# A minibinder against a Rhododendron EVE domain

A tryptophan in a surface loop, with acidic residues nearby, marks this site on an EVE domain-containing protein from Rhododendron. The starting binder, 93 residues long, meets it with its second helix. All structures and binding outcomes here are computed, not measured.

Target: MGREKQYWLLKTEPGEWSWEDQSANGGLSKWDGVRNKQAQKNLKTMRVGDLCFFYHSGPKLRCVVGVVSVIREWYLDDGDDGGAVDVRAVGEMRRAVDLKEMKGDEGLKGFVLFRQPRLSVVPVGEGLWGRICELGGGFGGDGGGEEEEG

Starting binder: SSSFRGMSREEVVKEGKKDAEELMEELIREYGVEDTAEDRARDMKRFIREARRFLKEVEEEEPGADPEEVRRRLRERVREMLEEIMEERRRRQ

Co-folded model of the target and the binder:
Amino acid sequence: MGREKQYWLLKTEPGEWSWEDQSANGGLSKWDGVRNKQAQKNLKTMRVGDLCFFYHSGPKLRCVVGVVSVIREWYLDDGDDGGAVDVRAVGEMRRAVDLKEMKGDEGLKGFVLFRQPRLSVVPVGEGLWGRICELGGGFGGDGGGEEEEG
Amino acid sequence: SSSFRGMSREEVVKEGKKDAEELMEELIREYGVEDTAEDRARDMKRFIREARRFLKEVEEEEPGADPEEVRRRLRERVREMLEEIMEERRRRQ
Repeated sequence: MGREKQYWLLKTEPGEWSWEDQSANGGLSKWDGVRNKQAQKNLKTMRVGDLCFFYHSGPKLRCVVGVVSVIREWYLDDGDDGGAVDVRAVGEMRRAVDLKEMKGDEGLKGFVLFRQPRLSVVPVGEGLWGRICELGGGFGGDGGGEEEEG
Repeated sequence: SSSFRGMSREEVVKEGKKDAEELMEELIREYGVEDTAEDRARDMKRFIREARRFLKEVEEEEPGADPEEVRRRLRERVREMLEEIMEERRRRQ
């Protein structure tokens, strides 16, 4: 059985690296600094073309704000404390989906994000991915046709 | 210009980014290395994160530090980092 596209959520503190930073950086970045062992295992599972929610994990606001795609699979550079992947911005959520809204949604019961708040690379089931996209109204570049640029 | 004279940390980072871009272009020319979009994206992310961490350390450890001296120190730290990056890129060519 071939591998189906997988979905993830990547946490970042916006004070260190925000969605605006990602966008202004040509949409590209190395996703490094992942120290948690389970998060590293999750990174190693990623394949080119997988999609990740870009999640701001700030002290006052926690929300999904955009989507990136994996463009380089797991690698370990000399001197790095753990492996990384490279990602490219796909598009911004049409409406940010905050953690409170997600926790209140019946369709997101059991989401690993709620049970493992320290996990910075979170698997997202296809059904959960779809539901979060519904809550946010989709994202730029999701194939919605008339909204490919906006 | 001053790092902390009424400017937020983010405004200082934005100013420093412009300086780093100019320095990076100078060093790319001096070292004669390729300048790909991927390499530039990785290098700029390293600069931005380093600048933010440096400024946070100064705010915590040296409240009242001379803003012009802080900016000078940031530029020195960034130059050292970029020179290492350029040497690494040269070795890959």

Mutations are always in the binder. Each round modifies the running best, initially the starting binder, and is compared with it.

## The arginines of helix 2

Round 1. Arg49 forms a salt bridge with target Asp32. Arg52 forms one with target Asp21, and also packs on target Glu16 and hydrogen-bonds to its backbone. Is predicted binding lower or higher after Arg49Leu/Arg52Ser?

Result: Much lower, with no reliable pose. Removing positive charge opposite acidic residues is a likely cause.

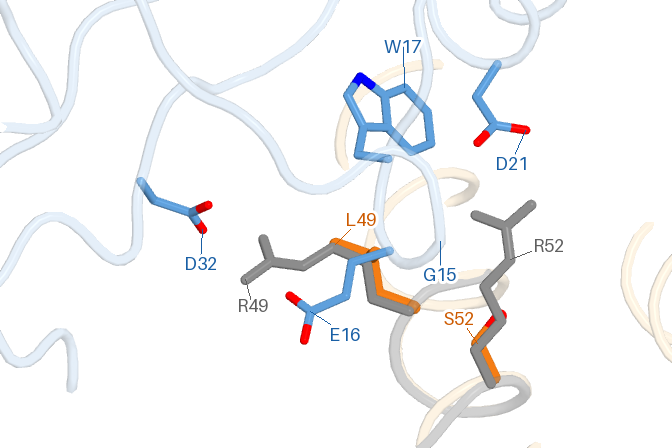
Arg49Leu/Arg52Ser overlaid on the earlier pose near target Glu16, Asp21 and Asp32, with old side chains gray, new ones orange and target residues blue. Each close-up shows one of several predicted models, with close polar atoms joined by dashes; only those that persist from model to model count as bonds in the text.

Round 2. Arg42 packs on target Lys30 and pairs with Asp86, close to the like-charged Arg72. Ile48 rests on target Trp17, while Val12 and Glu60 make no steady contact. Does Val12Leu/Arg42Ser/Ile48Lys/Glu60Lys impair predicted binding?

Result: Yes, severely, and the model cannot place the binder with confidence. Charged lysine may be a poor substitute for isoleucine against this ring.

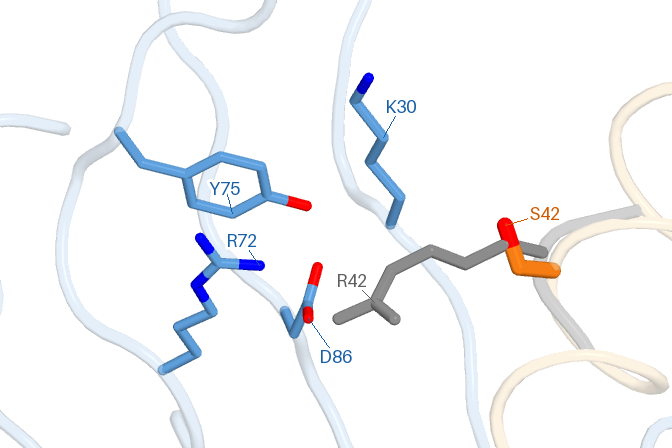
Arg42Ser overlaid on the earlier pose, near target Lys30, Arg72 and Asp86.

Round 3. Arg42Leu/Arg52Tyr replaces the partners of target Asp86 and Asp21. Is predicted binding stronger or weaker?

Result: Far weaker, and the pose shifts. Leu42 packs on target Ser29, Lys30 and Asp86, and Tyr52 on target Gly15 and Glu16. This packing apparently cannot make up for the lost polar bonds.

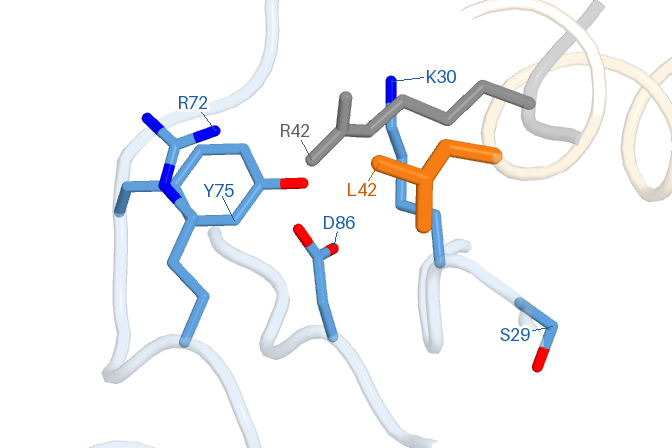
Arg42Leu with target Ser29, Lys30 and Asp86.

Round 4. Glu38 grazes target Leu28, and Arg42 pairs with target Asp86. Does Glu38Arg/Arg42Lys make a better binder in the model?

Result: No, a much worse one. Arg38 takes over Asp86 but presses against target Arg72, while Lys42 packs on target Lys30 and pairs with Asp77. Crowded positive charges may outweigh these salt bridges.

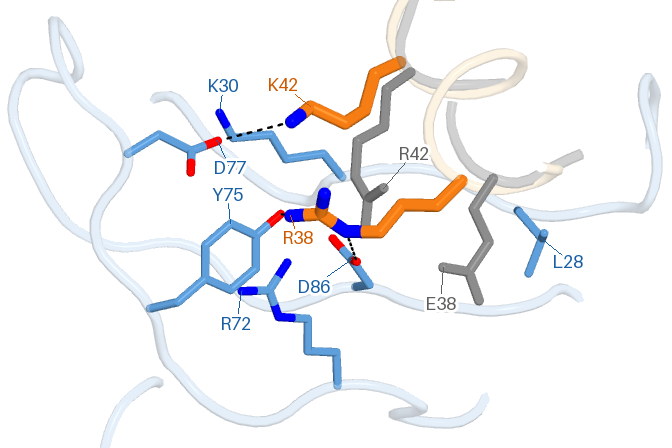
Glu38Arg/Arg42Lys with target Lys30, Arg72, Asp77 and Asp86.

## The tryptophan face and the supporting helices

Round 5. Glu10Gln/Arg42Met/Ile48Ala/Arg49Met alters the partners of target Asp86, Trp17 and Asp32, plus Glu10, which has none. Does predicted binding fall or rise?

Result: It falls sharply, leaving no dependable pose. The new side chains cannot form salt bridges, and alanine is probably too short to cover Trp17.

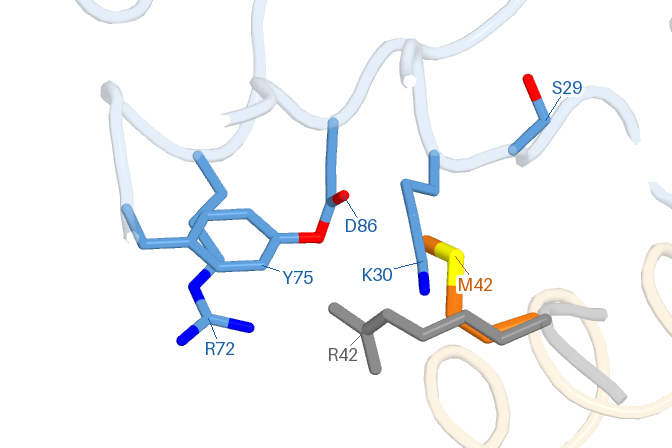
Arg42Met with target Lys30, Arg72 and Asp86.

Round 6. Glu10 lies outside the interface, and Ile48 touches target Trp17. Does Glu10Lys/Ile48Leu impair modelled binding?

Result: Yes, badly, and the pose is uncertain. Leucine is as hydrophobic as isoleucine but branches farther from the backbone, so shape may matter. The charge reversal could also be responsible.

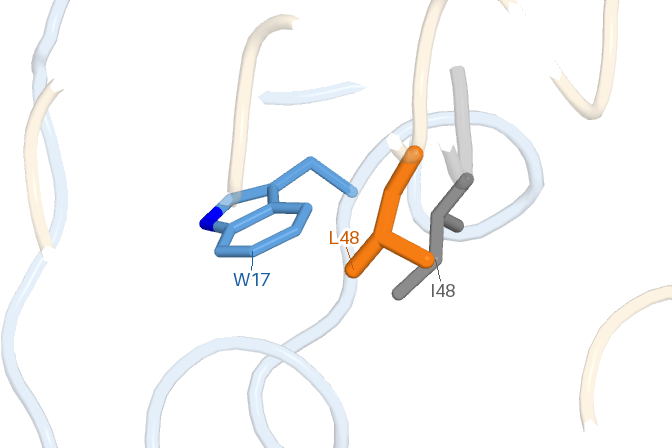
Ile48Leu with target Trp17.

Round 7. Neither Glu50 in helix 2 nor Val78 in helix 3 steadily touches the target. Is predicted binding stronger or weaker with Glu50Ser/Val78Gly?

Result: Stronger, and this becomes the running best. The new residues make no steady contact either, so the contacts do not explain the gain.

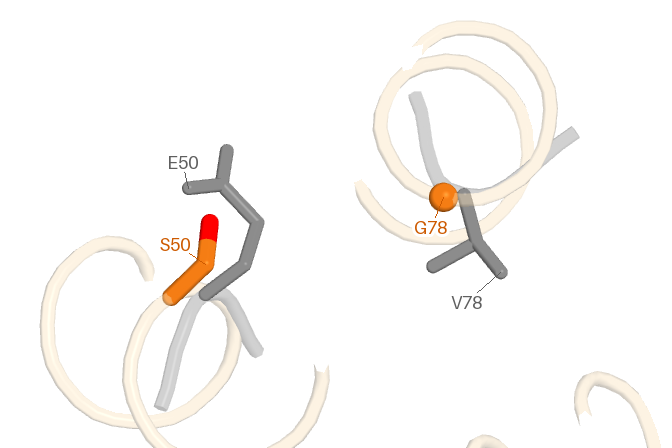
Glu50Ser/Val78Gly, with no target residue near enough to draw.

Round 8. Arg42 lies against target Lys30 near Arg72, and Arg52 holds target Glu16 and Asp21. Does Arg42Asp/Arg52Asn yield a better predicted binder?

Result: No, a far worse one, without a trustworthy pose. Asparagine lacks arginine's reach and charge, and Asp42 may be repelled by target Asp86.

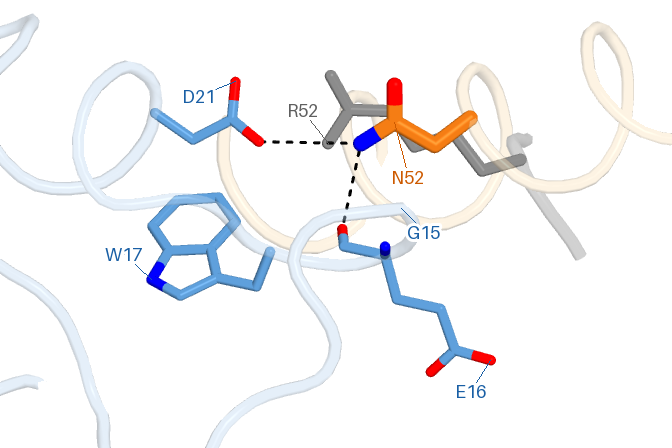
Arg52Asn with target Glu16, Trp17 and Asp21.

## The middle of helix 2

Round 9. Met44 only brushes target Asn25. Arg49 packs on target Trp17 and pairs with Asp32. Is predicted binding lower or higher after Met44Ser/Arg49Ile?

Result: Higher, and both mutations are carried forward. Ser44 hydrogen-bonds to Asn25, and Ile49 keeps the packing on Trp17. Binder Arg53 now rests on target Glu16, while binder Lys45 loses its hydrogen bond to target Ser29. The Asp32 salt bridge appears dispensable, which points toward Arg52 in round 1.

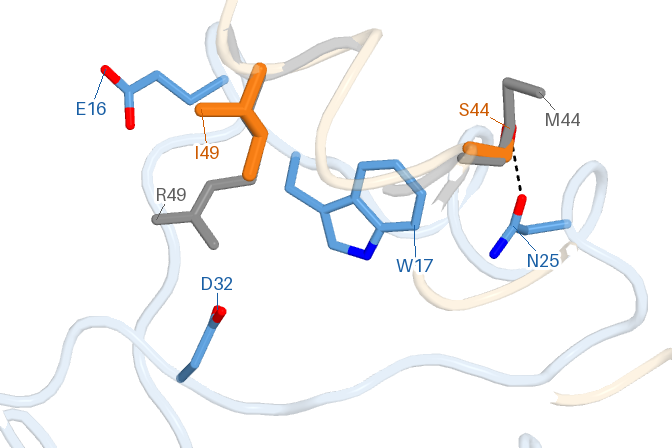
Met44Ser/Arg49Ile with target Trp17, Asn25 and Asp32.

Round 10. Ala41 packs on target Leu28, and its backbone, like Ser44, hydrogen-bonds to target Asn25. Lys45 lies on target Trp17 and Ser29 and bonds to the Lys30 backbone. Ile49 also touches Trp17. Does Ala41Glu/Ser44Gly/Lys45Pro/Ile49Gln impair predicted binding?

Result: Yes, greatly, and no convincing pose emerges. Proline and glycine may destabilize the very helix that carries these contacts.

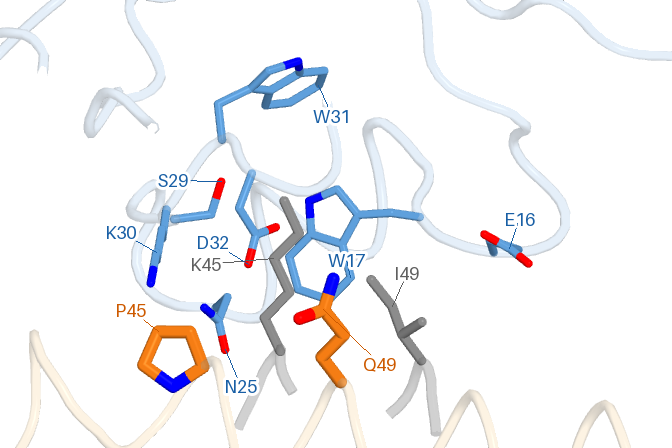
Lys45Pro/Ile49Gln overlaid on the earlier pose, near target Trp17, Ser29 and Lys30.

Round 11. Ala41Leu/Arg42Asn/Lys45Phe/Arg52Gln changes the residues facing target Leu28, Asp86, Trp17 and Asp21, respectively. Stronger or weaker predicted binding?

Result: Much weaker, with no reliable placement. Stripping positive charge from this largely acidic site is one plausible cause.

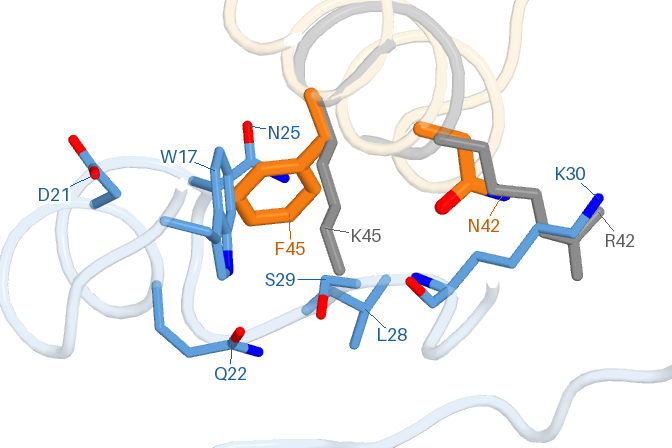
Arg42Asn/Lys45Phe overlaid on the earlier pose, near target Trp17, Ser29 and Lys30.

Round 12. Lys45 and Ile48 both pack on target Trp17. Does Lys45Phe/Ile48Met make a better binder in the model?

Result: No, a much worse one, and its pose is unresolved. Both replacements could suit an aromatic ring, but phenylalanine cannot supply lysine's hydrogen bond to the target's Lys30 backbone.

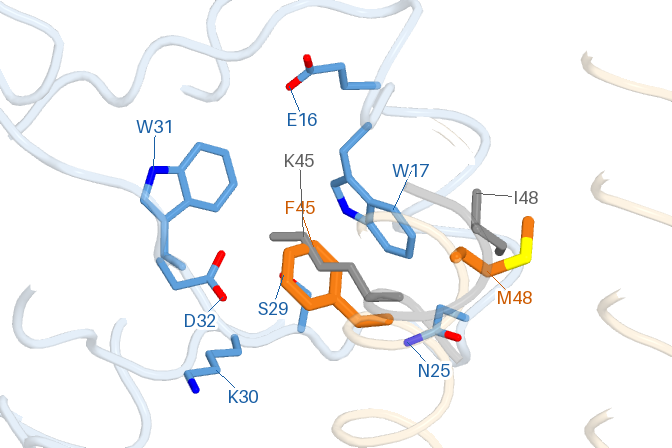
Lys45Phe/Ile48Met with target Trp17, Ser29 and Lys30.

Round 13. Ala41 sits against target Asn25 and Leu28, and Ile48 against target Trp17. Is predicted binding lower or higher after Ala41Gln/Ile48Tyr?

Result: Far lower. Gln41 packs on Asn25 and Leu28 and bonds to the Leu28 backbone, and Tyr48 packs on Trp17. However, the binder shifts and Ser44 loses its bond to Asn25, suggesting that the added bulk displaces the helix.

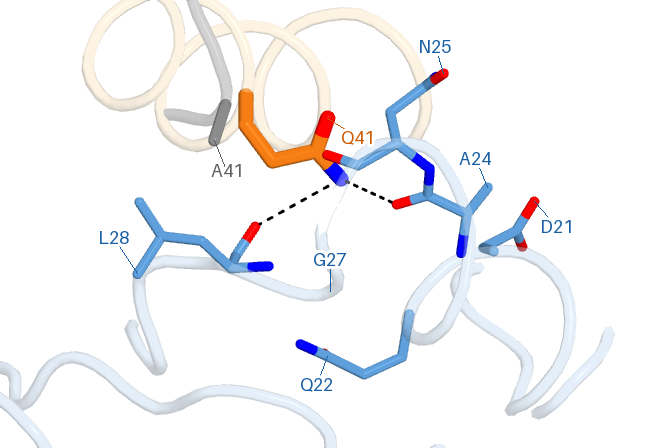
Ala41Gln with target Asn25 and Leu28.

## Charges across the helices

Round 14. Arg42 pairs with target Asp86 and Arg53 with target Glu16, while Lys45 and Ile49 touch target Trp17. Does Arg42Glu/Lys45Asn/Ile49Ala/Arg53Glu impair predicted binding?

Result: Yes, heavily, with no credible pose. The glutamates would face acidic residues, and the shorter side chains probably uncover Trp17.

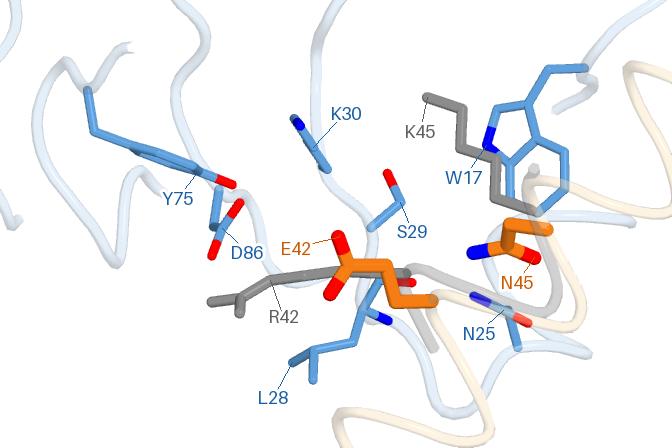
Arg42Glu/Lys45Asn overlaid on the earlier pose, near target Trp17, Lys30 and Asp86.

Round 15. Ser44 bonds to target Asn25 and Ile49 packs on target Trp17. Lys14 and Glu15 in helix 1 have no steady partners. Is predicted binding stronger or weaker with Lys14Glu/Glu15Leu/Ser44Met/Ile49Arg?

Result: Far weaker. Arg49 regains target Asp32, but Met44 hardly reaches Asn25 and binder Arg53 stops packing on target Glu16. Undoing round 9 probably contributes, as may the helix 1 mutations.

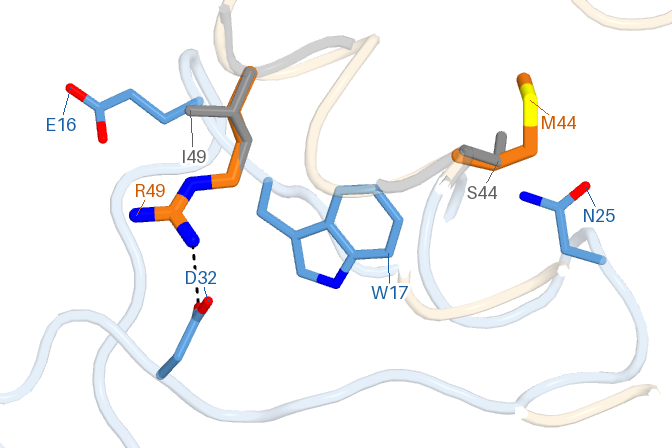
Ser44Met/Ile49Arg with target Trp17, Asn25 and Asp32.

Round 16. Arg42 touches target Lys30 and Asp86 near Arg72, and Ile48 touches target Trp17. Glu34 and Glu60 have no steady contacts. Does Glu34Lys/Arg42Ser/Ile48Val/Glu60Lys make a better predicted binder?

Result: Yes, and it becomes the running best. Ser42 still packs on Lys30, and Val48 on Trp17. Binder Lys17 now hydrogen-bonds to target Asn25 and the Ala24 backbone, and binder Arg92 pairs with target Asp77. Ser44 loses its hydrogen bond, Ile49 leaves Trp17, and Arg52 no longer packs on target Glu16.

Serine may relieve repulsion from Arg72, while valine keeps isoleucine's branching near the backbone. Round 2 also had Arg42Ser/Glu60Lys, so its loss more likely came from Ile48Lys or Val12Leu.

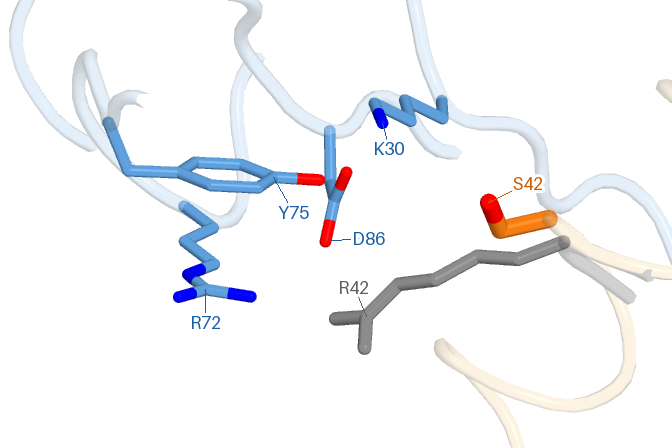
Arg42Ser with target Lys30, Arg72 and Asp86.

Round 17. Binder Lys17 bonds to target Ala24 and Asn25. Lys45 packs on target Trp17 and bonds to the Lys30 backbone. Is predicted binding lower or higher after Lys17Arg/Lys45Arg?

Result: Much lower. Arg17 keeps the Asn25 bond but only packs on Ala24. Arg45 stays on Trp17 but trades its backbone bond for target Asp32, and binder Arg92 loses target Asp77. Charge is unchanged, so the geometry of lysine's hydrogen bonds may be what counts.

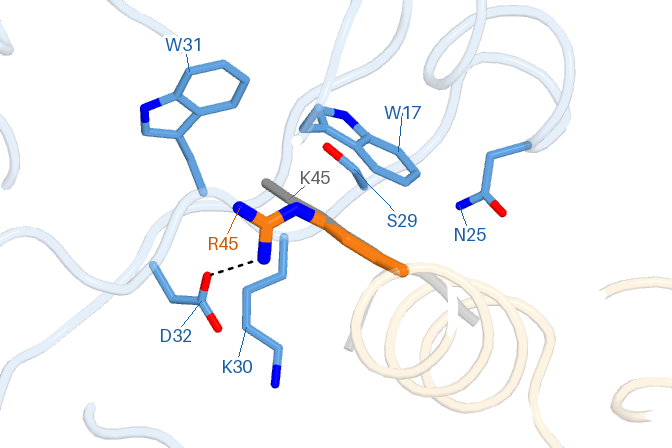
Lys45Arg with target Trp17, Lys30 and Asp32.

## What this target wants

The best design comes from round 16 and combines Glu34Lys/Arg42Ser/Met44Ser/Ile48Val/Arg49Ile/Glu50Ser/Glu60Lys/Val78Gly. It is predicted to bind far better than the start, with a confidently modelled interface.

Final binder: SSSFRGMSREEVVKEGKKDAEELMEELIREYGVKDTAEDRASDSKRFVISARRFLKEVEKEEPGADPEEVRRRLRERGREMLEEIMEERRRRQ

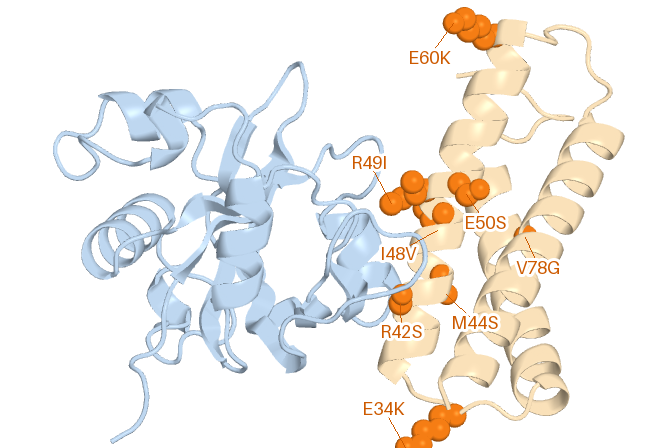
The final complex, with the target pale blue, the binder pale orange and side chains that differ from the start as orange spheres.

Mutations always came in groups, so preferences at single positions are inferences. The predictions favor covering target Trp17 with a compact, branched residue at binder position 48, valine or isoleucine, beside Lys45, which also bonds to the target's Lys30 backbone. They favor small Ala41 against target Asn25 and Leu28, serine at 44, and Ser42 against target Lys30. Binder Lys17 adds hydrogen bonds to target Ala24 and Asn25, while Arg52, Arg53 and Arg92 pair with target Asp21, Glu16 and Asp77, respectively.

Salt bridges to target Asp32 and Asp86 appear optional. The predictions argue against replacing Lys45 or Arg52, enlarging Ala41, putting bulk or charge at 48, crowding target Arg72 with positive charge, or facing the target's acidic residues with more acids.